The surface this binder covers is one side of a beta-sandwich domain, where neighbouring strands and the loops beside them form a patch that is partly greasy and partly charged. The target is an LtfC/p132/Gp6 beta-sandwich domain-containing protein from Gordonia sp., possibly only one domain of it. The binder is a nanobody. Residues are numbered sequentially along each chain.

Target sequence: MAGHRPAHEALILSRGADFVHSWTIADLDPDLDPAVVARIEFARNPATTAAVITTWTASEITARTIAFRQESAVCDALPAGLRYRLMLTVPQTGDDLDICLAVGNVHRIQ

Starting binder, the first baseline: QVQLVESGGGLVQAGGSLRLSCAASGSTFRLDTVGWYRQAPGKQRDFLAVIRGNGRTEYADSVKGRFTISRDNAKNTAYLQMNSLKVEDTAVYYCAAVFPGGPDRFYWGQGTQVTVSS

On the target, V37, A38, R39, T57, E60, I61, T62, T89 and V90 lie in strands, while D33 to V36, P91 to T93 and D96 lie in loops. In the starting design, binder F106 (CDR3) packs on target V37, T89, P91 and D96, and its backbone hydrogen-bonds to D96. Binder D104 (CDR3) forms a salt bridge with target R39 but has target E41, a like charge, close by. In CDR2, binder R52 hydrogen-bonds to the backbone of target P34 and V36, R56 forms a salt bridge with E60, and V50 packs on A35. Binder V98 (CDR3) and T33 (CDR1) pack on V37. Framework residues Y37, R45, F47 and W108 touch the loops.

Structures and outcomes alike are computed; no experiment has tested them.

Say whether V50I/R52K/F106L, two substitutions in CDR2 and one in CDR3, raises binding.

Result: It doesn't; predicted binding falls by a wide margin, and the baseline stays. The model finds no placement it trusts, so the new contacts can't be read. What is at stake is V50's packing on target A35, R52's hydrogen bonds to the loop backbone, and F106's packing around V37 and P91. Leucine is nonpolar but not aromatic, which may matter at 106, though the three changes can't be separated.

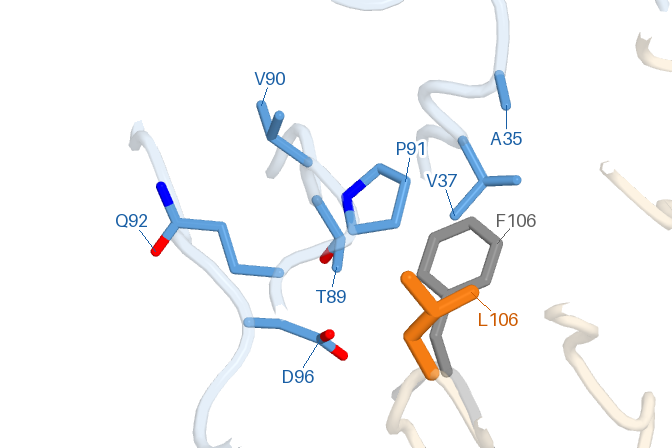
F106L laid onto the earlier design's pose, with the old side chain gray, the new one orange and target residues such as V37, T89, P91 and D96 blue. Each close-up shows one of several predicted models, with close polar atoms joined by dashes; a bond that most other predictions lack is treated as absent in the text.

Is it true, as my colleague thinks, that the G53P/D104F variant, changed in CDR2 and CDR3, binds the target more poorly than the baseline?

Result: No, it is predicted to bind more strongly, and it becomes the new baseline. Position 53 has no steady target contact before or after. At 104, aspartate's salt bridge with target R39 is gone, and phenylalanine packs on V37 and R39 instead. A likely reason is that the uncharged ring gains nonpolar contact while no longer setting an acid near target E41. The share owed to G53P is unknown.

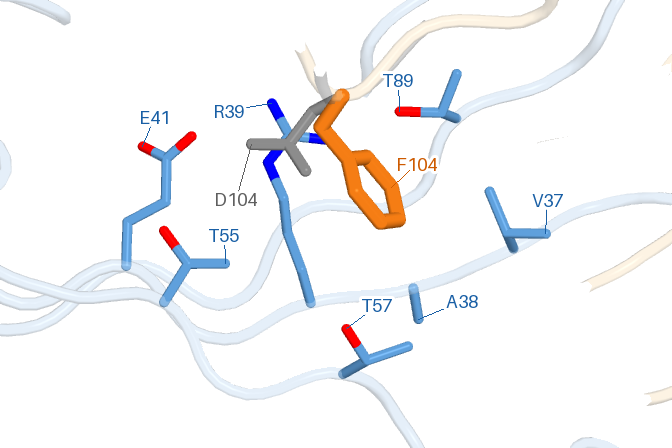
D104F beside target V37, R39 and E41.

Predict the consequence of T33V/R105Y/F106R, one substitution in CDR1 and two in CDR3, for target engagement.

Result: Probably much weaker engagement, so the baseline stays. No dependable pose emerges. In the baseline, T33 packs on target V37, R105 only grazes D96, and F106 fills the patch formed by V37, T89 and P91. Arginine at 106 would bring a charge to that mostly nonpolar patch, a plausible cost even with acidic D96 nearby, but the other two changes may contribute.

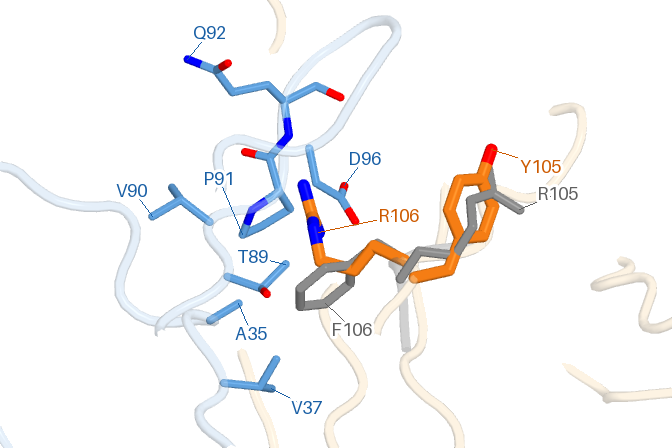
F106R and R105Y laid onto the earlier design's pose, near target V37, T89, P91 and D96.

Could you kindly advise me whether V50P/P100L/F104R, with one change in CDR2 and two in CDR3, weakens or strengthens the grip of this binder on the target?

Result: It is expected to weaken it severely, and the baseline is kept. Again the model offers no reliable pose. V50 had packed on target P34 and A35, P100 had only skimmed T57, and F104 had packed on V37 and R39. Arginine at 104 would face target R39, so repulsion between like charges is one possible cause. Proline at 50 is another suspect, and nothing here separates them.

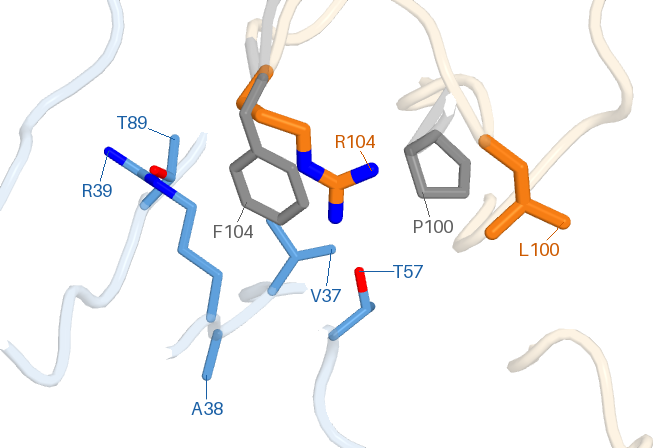
F104R and P100L near target V37, R39 and T57.

Say whether V98L/F104R, both in CDR3, raises binding.

Result: It doesn't; predicted binding drops far below the baseline, which stands. No trustworthy pose is found. The baseline's V98 packs on target V37, and F104 packs on V37 and R39. Arginine at 104 again puts a positive charge near positive R39, which probably hurts. Leucine at 98 keeps the nonpolar character but is larger, and its own effect is hidden.

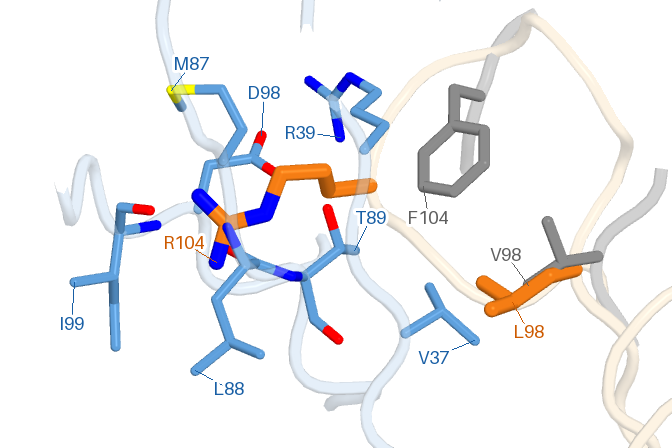
V98L and F104R laid onto the earlier design's pose, near target V37, R39 and T89.

Is it true, as my colleague believes, that N54S/E58V/P100T, two substitutions in CDR2 and one in CDR3, makes a poorer binder than the baseline?

Result: No, stronger binding is predicted, and this design becomes the baseline. S54 now hydrogen-bonds to target E60, where N54 only brushed S59 and E60. V58 packs on target P34 just as E58 did, but without a charge, which probably suits a nonpolar proline better. T100 has no steady contact, while the unchanged F104 also reaches A38. The gain belongs to the set, not to any one member.

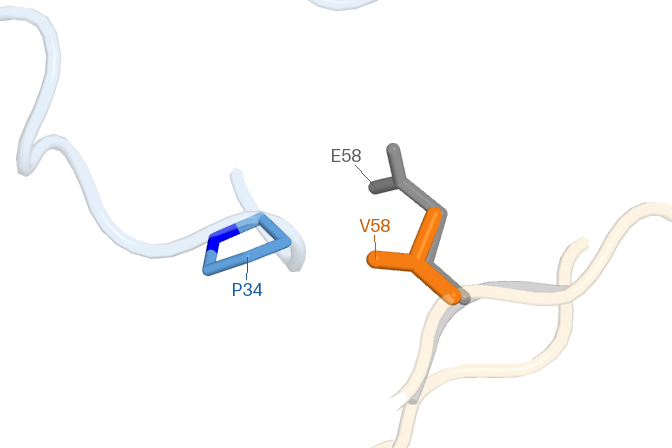
E58V against target P34.

Predict the consequence of R56Q/F106K, in CDR2 and CDR3, for target engagement.

Result: Probably far weaker engagement; the baseline is unchanged. Q56 still packs on target E60 and its side chain hydrogen-bonds to the backbone of I61, but the salt bridge with E60 is lost. K106 merely grazes P91 and D96, giving up F106's packing on V37, T89 and V90 and its backbone hydrogen bond to D96. Binder Y37 and R45 also lose their loop contacts, while D32 gains T57 and F47 gains A35. Lysine's charged chain seems a poor stand-in for an aromatic ring here.

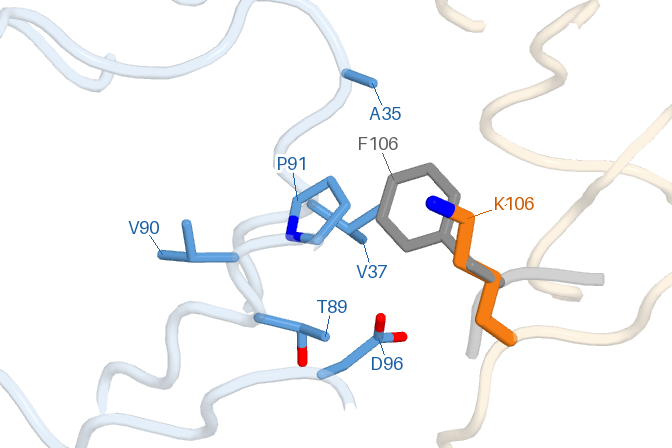
F106K near target V37, T89, P91 and D96.

Could you kindly advise me whether D32E/V50I, in CDR1 and CDR2, weakens or strengthens the binder's grip?

Result: The computed grip weakens, and the baseline remains. E32 only skims target V37, T57 and A58, much as D32 skimmed T57. I50 keeps A35 but loses P34. Elsewhere, R45 lets go of T93 and W108 loses both its packing on Q92 and its hydrogen bond to that residue's backbone, though F104 gains T89. Isoleucine's extra bulk may disturb the fit, but D32E could share the blame.

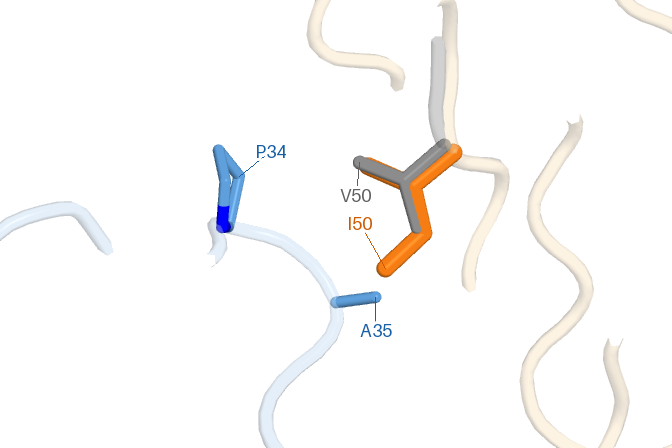
V50I beside target P34 and A35.

Say whether R56T/F104W/R105D, one substitution in CDR2 and two in CDR3, raises binding.

Result: It doesn't; predicted binding is lower, and the baseline holds. T56 hydrogen-bonds to target E60 in place of R56's salt bridge, and its packing on T62 disappears. W104 remains on V37 and R39 but trades A38 for T57. D105 places an acid close to acidic D96, where R105 had been, so repulsion is a likely part of the cost. How much each change contributes is unresolved.

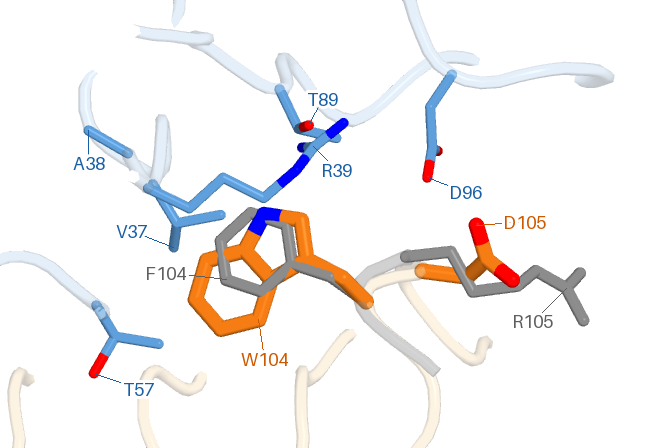
F104W and R105D near target V37, R39, T57 and D96.

Is it true, as my colleague suspects, that F104Q/F106L, both in CDR3, binds more poorly than the baseline?

Result: Yes, the prediction agrees with your colleague, and the drop is large; the baseline stays. No credible pose is produced. Two aromatic rings go at once: F104, which packs on target V37, A38 and R39, and F106, which packs on V37, T89, V90, P91 and D96. Glutamine's polarity probably suits the greasy part of this surface poorly, but the damage can't be divided between the two positions.

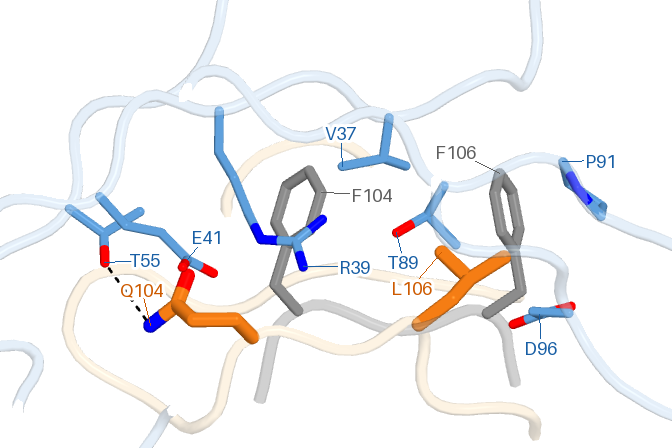
F104Q and F106L near target V37, R39, T89 and P91.

Predict the consequence of R105K/F106Y, neighbouring substitutions in CDR3, for target engagement.

Result: Probably weaker engagement, so the baseline is retained. K105 brushes target D96 as R105 did. Y106 keeps its backbone hydrogen bond to D96, packs on A35, V37 and P91, and adds a side-chain hydrogen bond to the backbone of A35. It loses packing on T89, V90 and D96, though F104 picks up T89. The new polar contact apparently doesn't repay the lost packing.

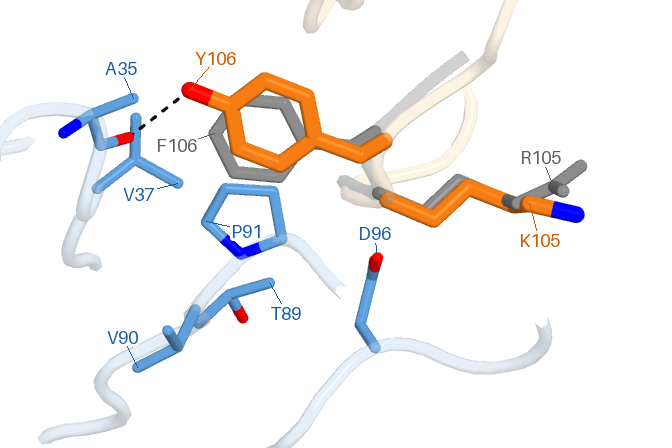
F106Y and R105K near target A35, V37, T89 and D96.

Could you kindly advise me whether V98R/F104M/R105L, all in CDR3, weakens or strengthens the hold on the target?

Result: It is predicted to weaken it greatly; the baseline stands. The model settles on no usable pose. V98 had packed on target V37, F104 on V37, A38 and R39, and R105 had scarcely touched D96. Arginine at 98 would set a charge against nonpolar V37, a probable penalty, but methionine at 104 or leucine at 105 may also matter.

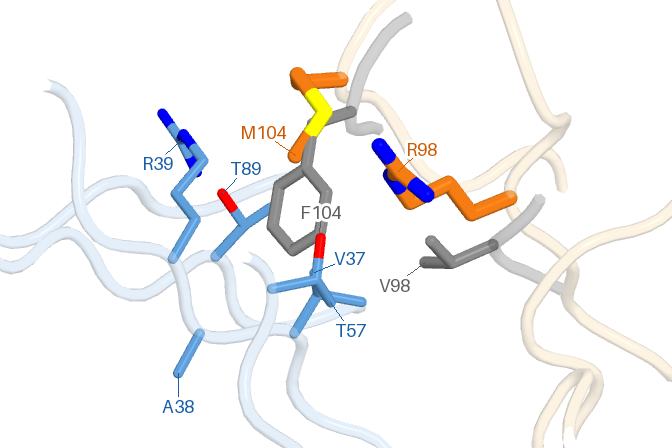
F104M and V98R near target V37, A38 and R39.

Say whether R52N/F104M/F106L, one substitution in CDR2 and two in CDR3, raises binding.

Result: It doesn't; a large loss of binding is predicted, and the baseline is kept. With no confident placement, only the old contacts can be discussed. R52 hydrogen-bonds to the backbone of target P34 and V36 and packs on I61, while F104 and F106 both pack on V37. Asparagine is shorter than arginine and may not reach the same partners, but three contact positions change together.

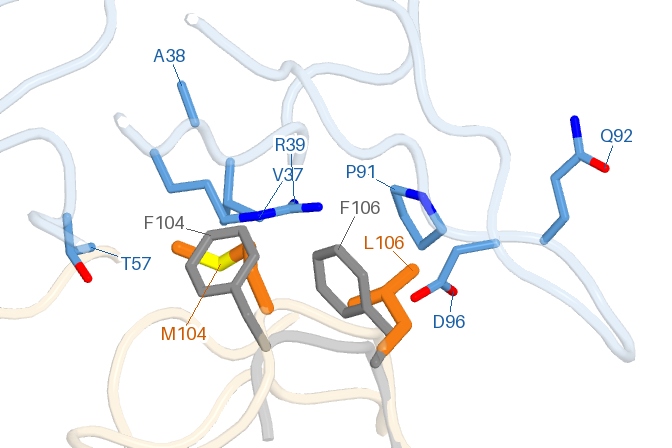
F104M and F106L laid onto the earlier design's pose, near target V37, R39, P91 and D96.

Is it true, as my colleague thinks, that S54D/F104N, in CDR2 and CDR3, binds more poorly than the baseline?

Result: Yes, much more poorly by prediction, and the baseline stays. The pose shifts. D54 loses the hydrogen bond to target E60 and only brushes S59; N104 keeps R39 but not V37 or A38. R45 also loses T93, and F106 loses V90. An acid at 54 probably repels acidic E60, while the loss of the ring at 104 may weigh as much or more.

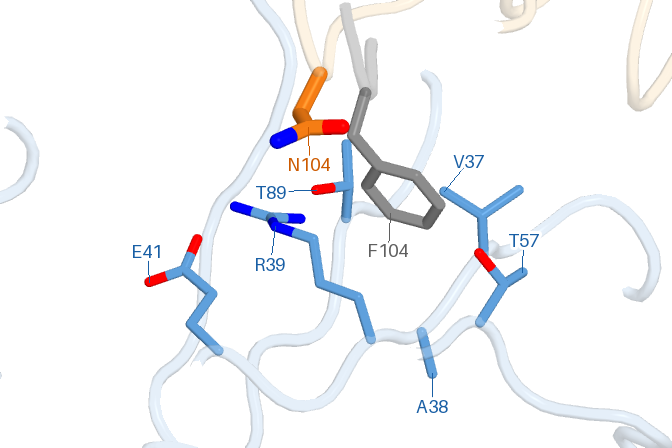
F104N near target V37, A38 and R39.

Predict the consequence of V50I/R52A, both in CDR2, for target engagement.

Result: Probably far weaker engagement; the baseline remains. No pose can be relied on. V50 had packed on target P34 and A35, and R52 had held the backbone of P34 and V36 while packing on I61. Alanine's small nonpolar side chain cannot make those hydrogen bonds, which probably explains part of the loss. V50I is present too, so the fault isn't R52A's alone.

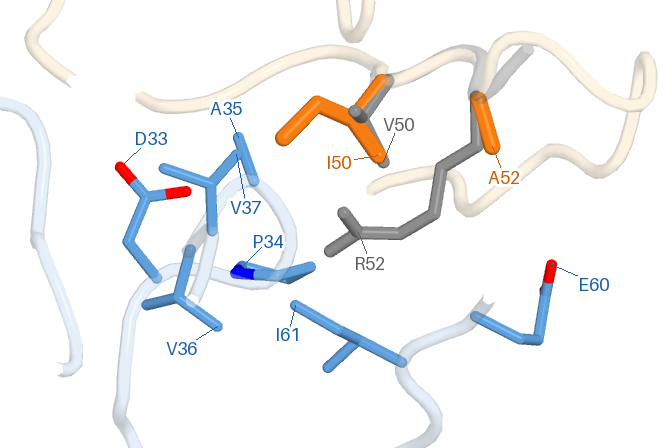
V50I and R52A laid onto the earlier design's pose, near target P34, A35, V36 and I61.

Could you kindly advise me whether R56S/F104L/R105A, one change in CDR2 and two in CDR3, weakens or strengthens the binder's grip?

Result: The predicted grip is weaker, and the baseline is not replaced. S56 scarcely meets target E60, so the salt bridge and the packing on T62 go. L104 packs only on R39, losing V37 and A38, and A105 grazes D96 as before. R52 gains a hydrogen bond to the backbone of I61, but R45 loses T93. Serine's lack of charge is a likely part of the cost.

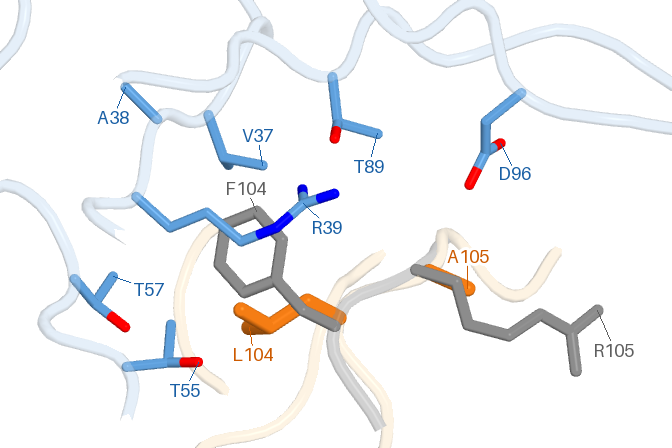
F104L and R105A near target V37, A38, R39 and D96.

The best design overall is therefore the one carrying G53P/D104F and N54S/E58V/P100T. It is predicted to bind far better than the start, with moderate confidence in its interface.

Final binder: QVQLVESGGGLVQAGGSLRLSCAASGSTFRLDTVGWYRQAPGKQRDFLAVIRPSGRTVYADSVKGRFTISRDNAKNTAYLQMNSLKVEDTAVYYCAAVFTGGPFRFYWGQGTQVTVSS

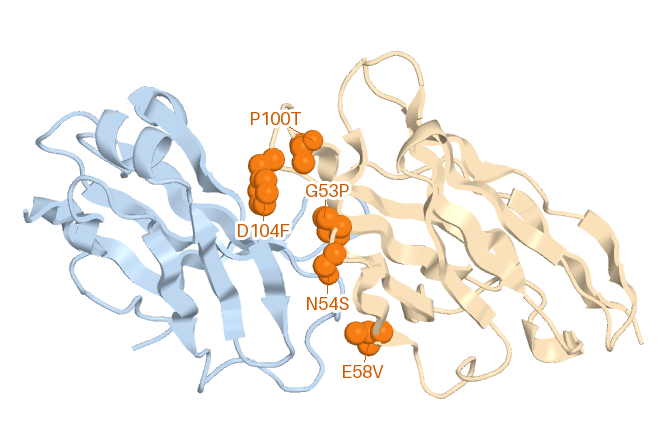
The whole final complex, with the target pale blue, the binder pale orange and the side chains that differ from the start shown as orange spheres.

What does this target want from a binder? The predictions favor phenylalanine at 106, against target V37, T89, V90 and P91; leucine, tyrosine, lysine and arginine there all appear in weaker designs. They also favor phenylalanine at 104, over V37, A38 and R39, where every later replacement, even tryptophan, belongs to a design that loses ground. In CDR2, keep arginine at 52 for the loop backbone and arginine at 56 for E60. A small valine at 50 and at 98 looks safest, serine at 54 can meet E60, and valine at 58 suits P34. Avoid positive charge beside R39, acids beside E60 or D96, and polar or charged side chains in the greasy patch around V37. Every design here changes at least two positions, so these are preferences drawn from combinations, not proven effects of single residues.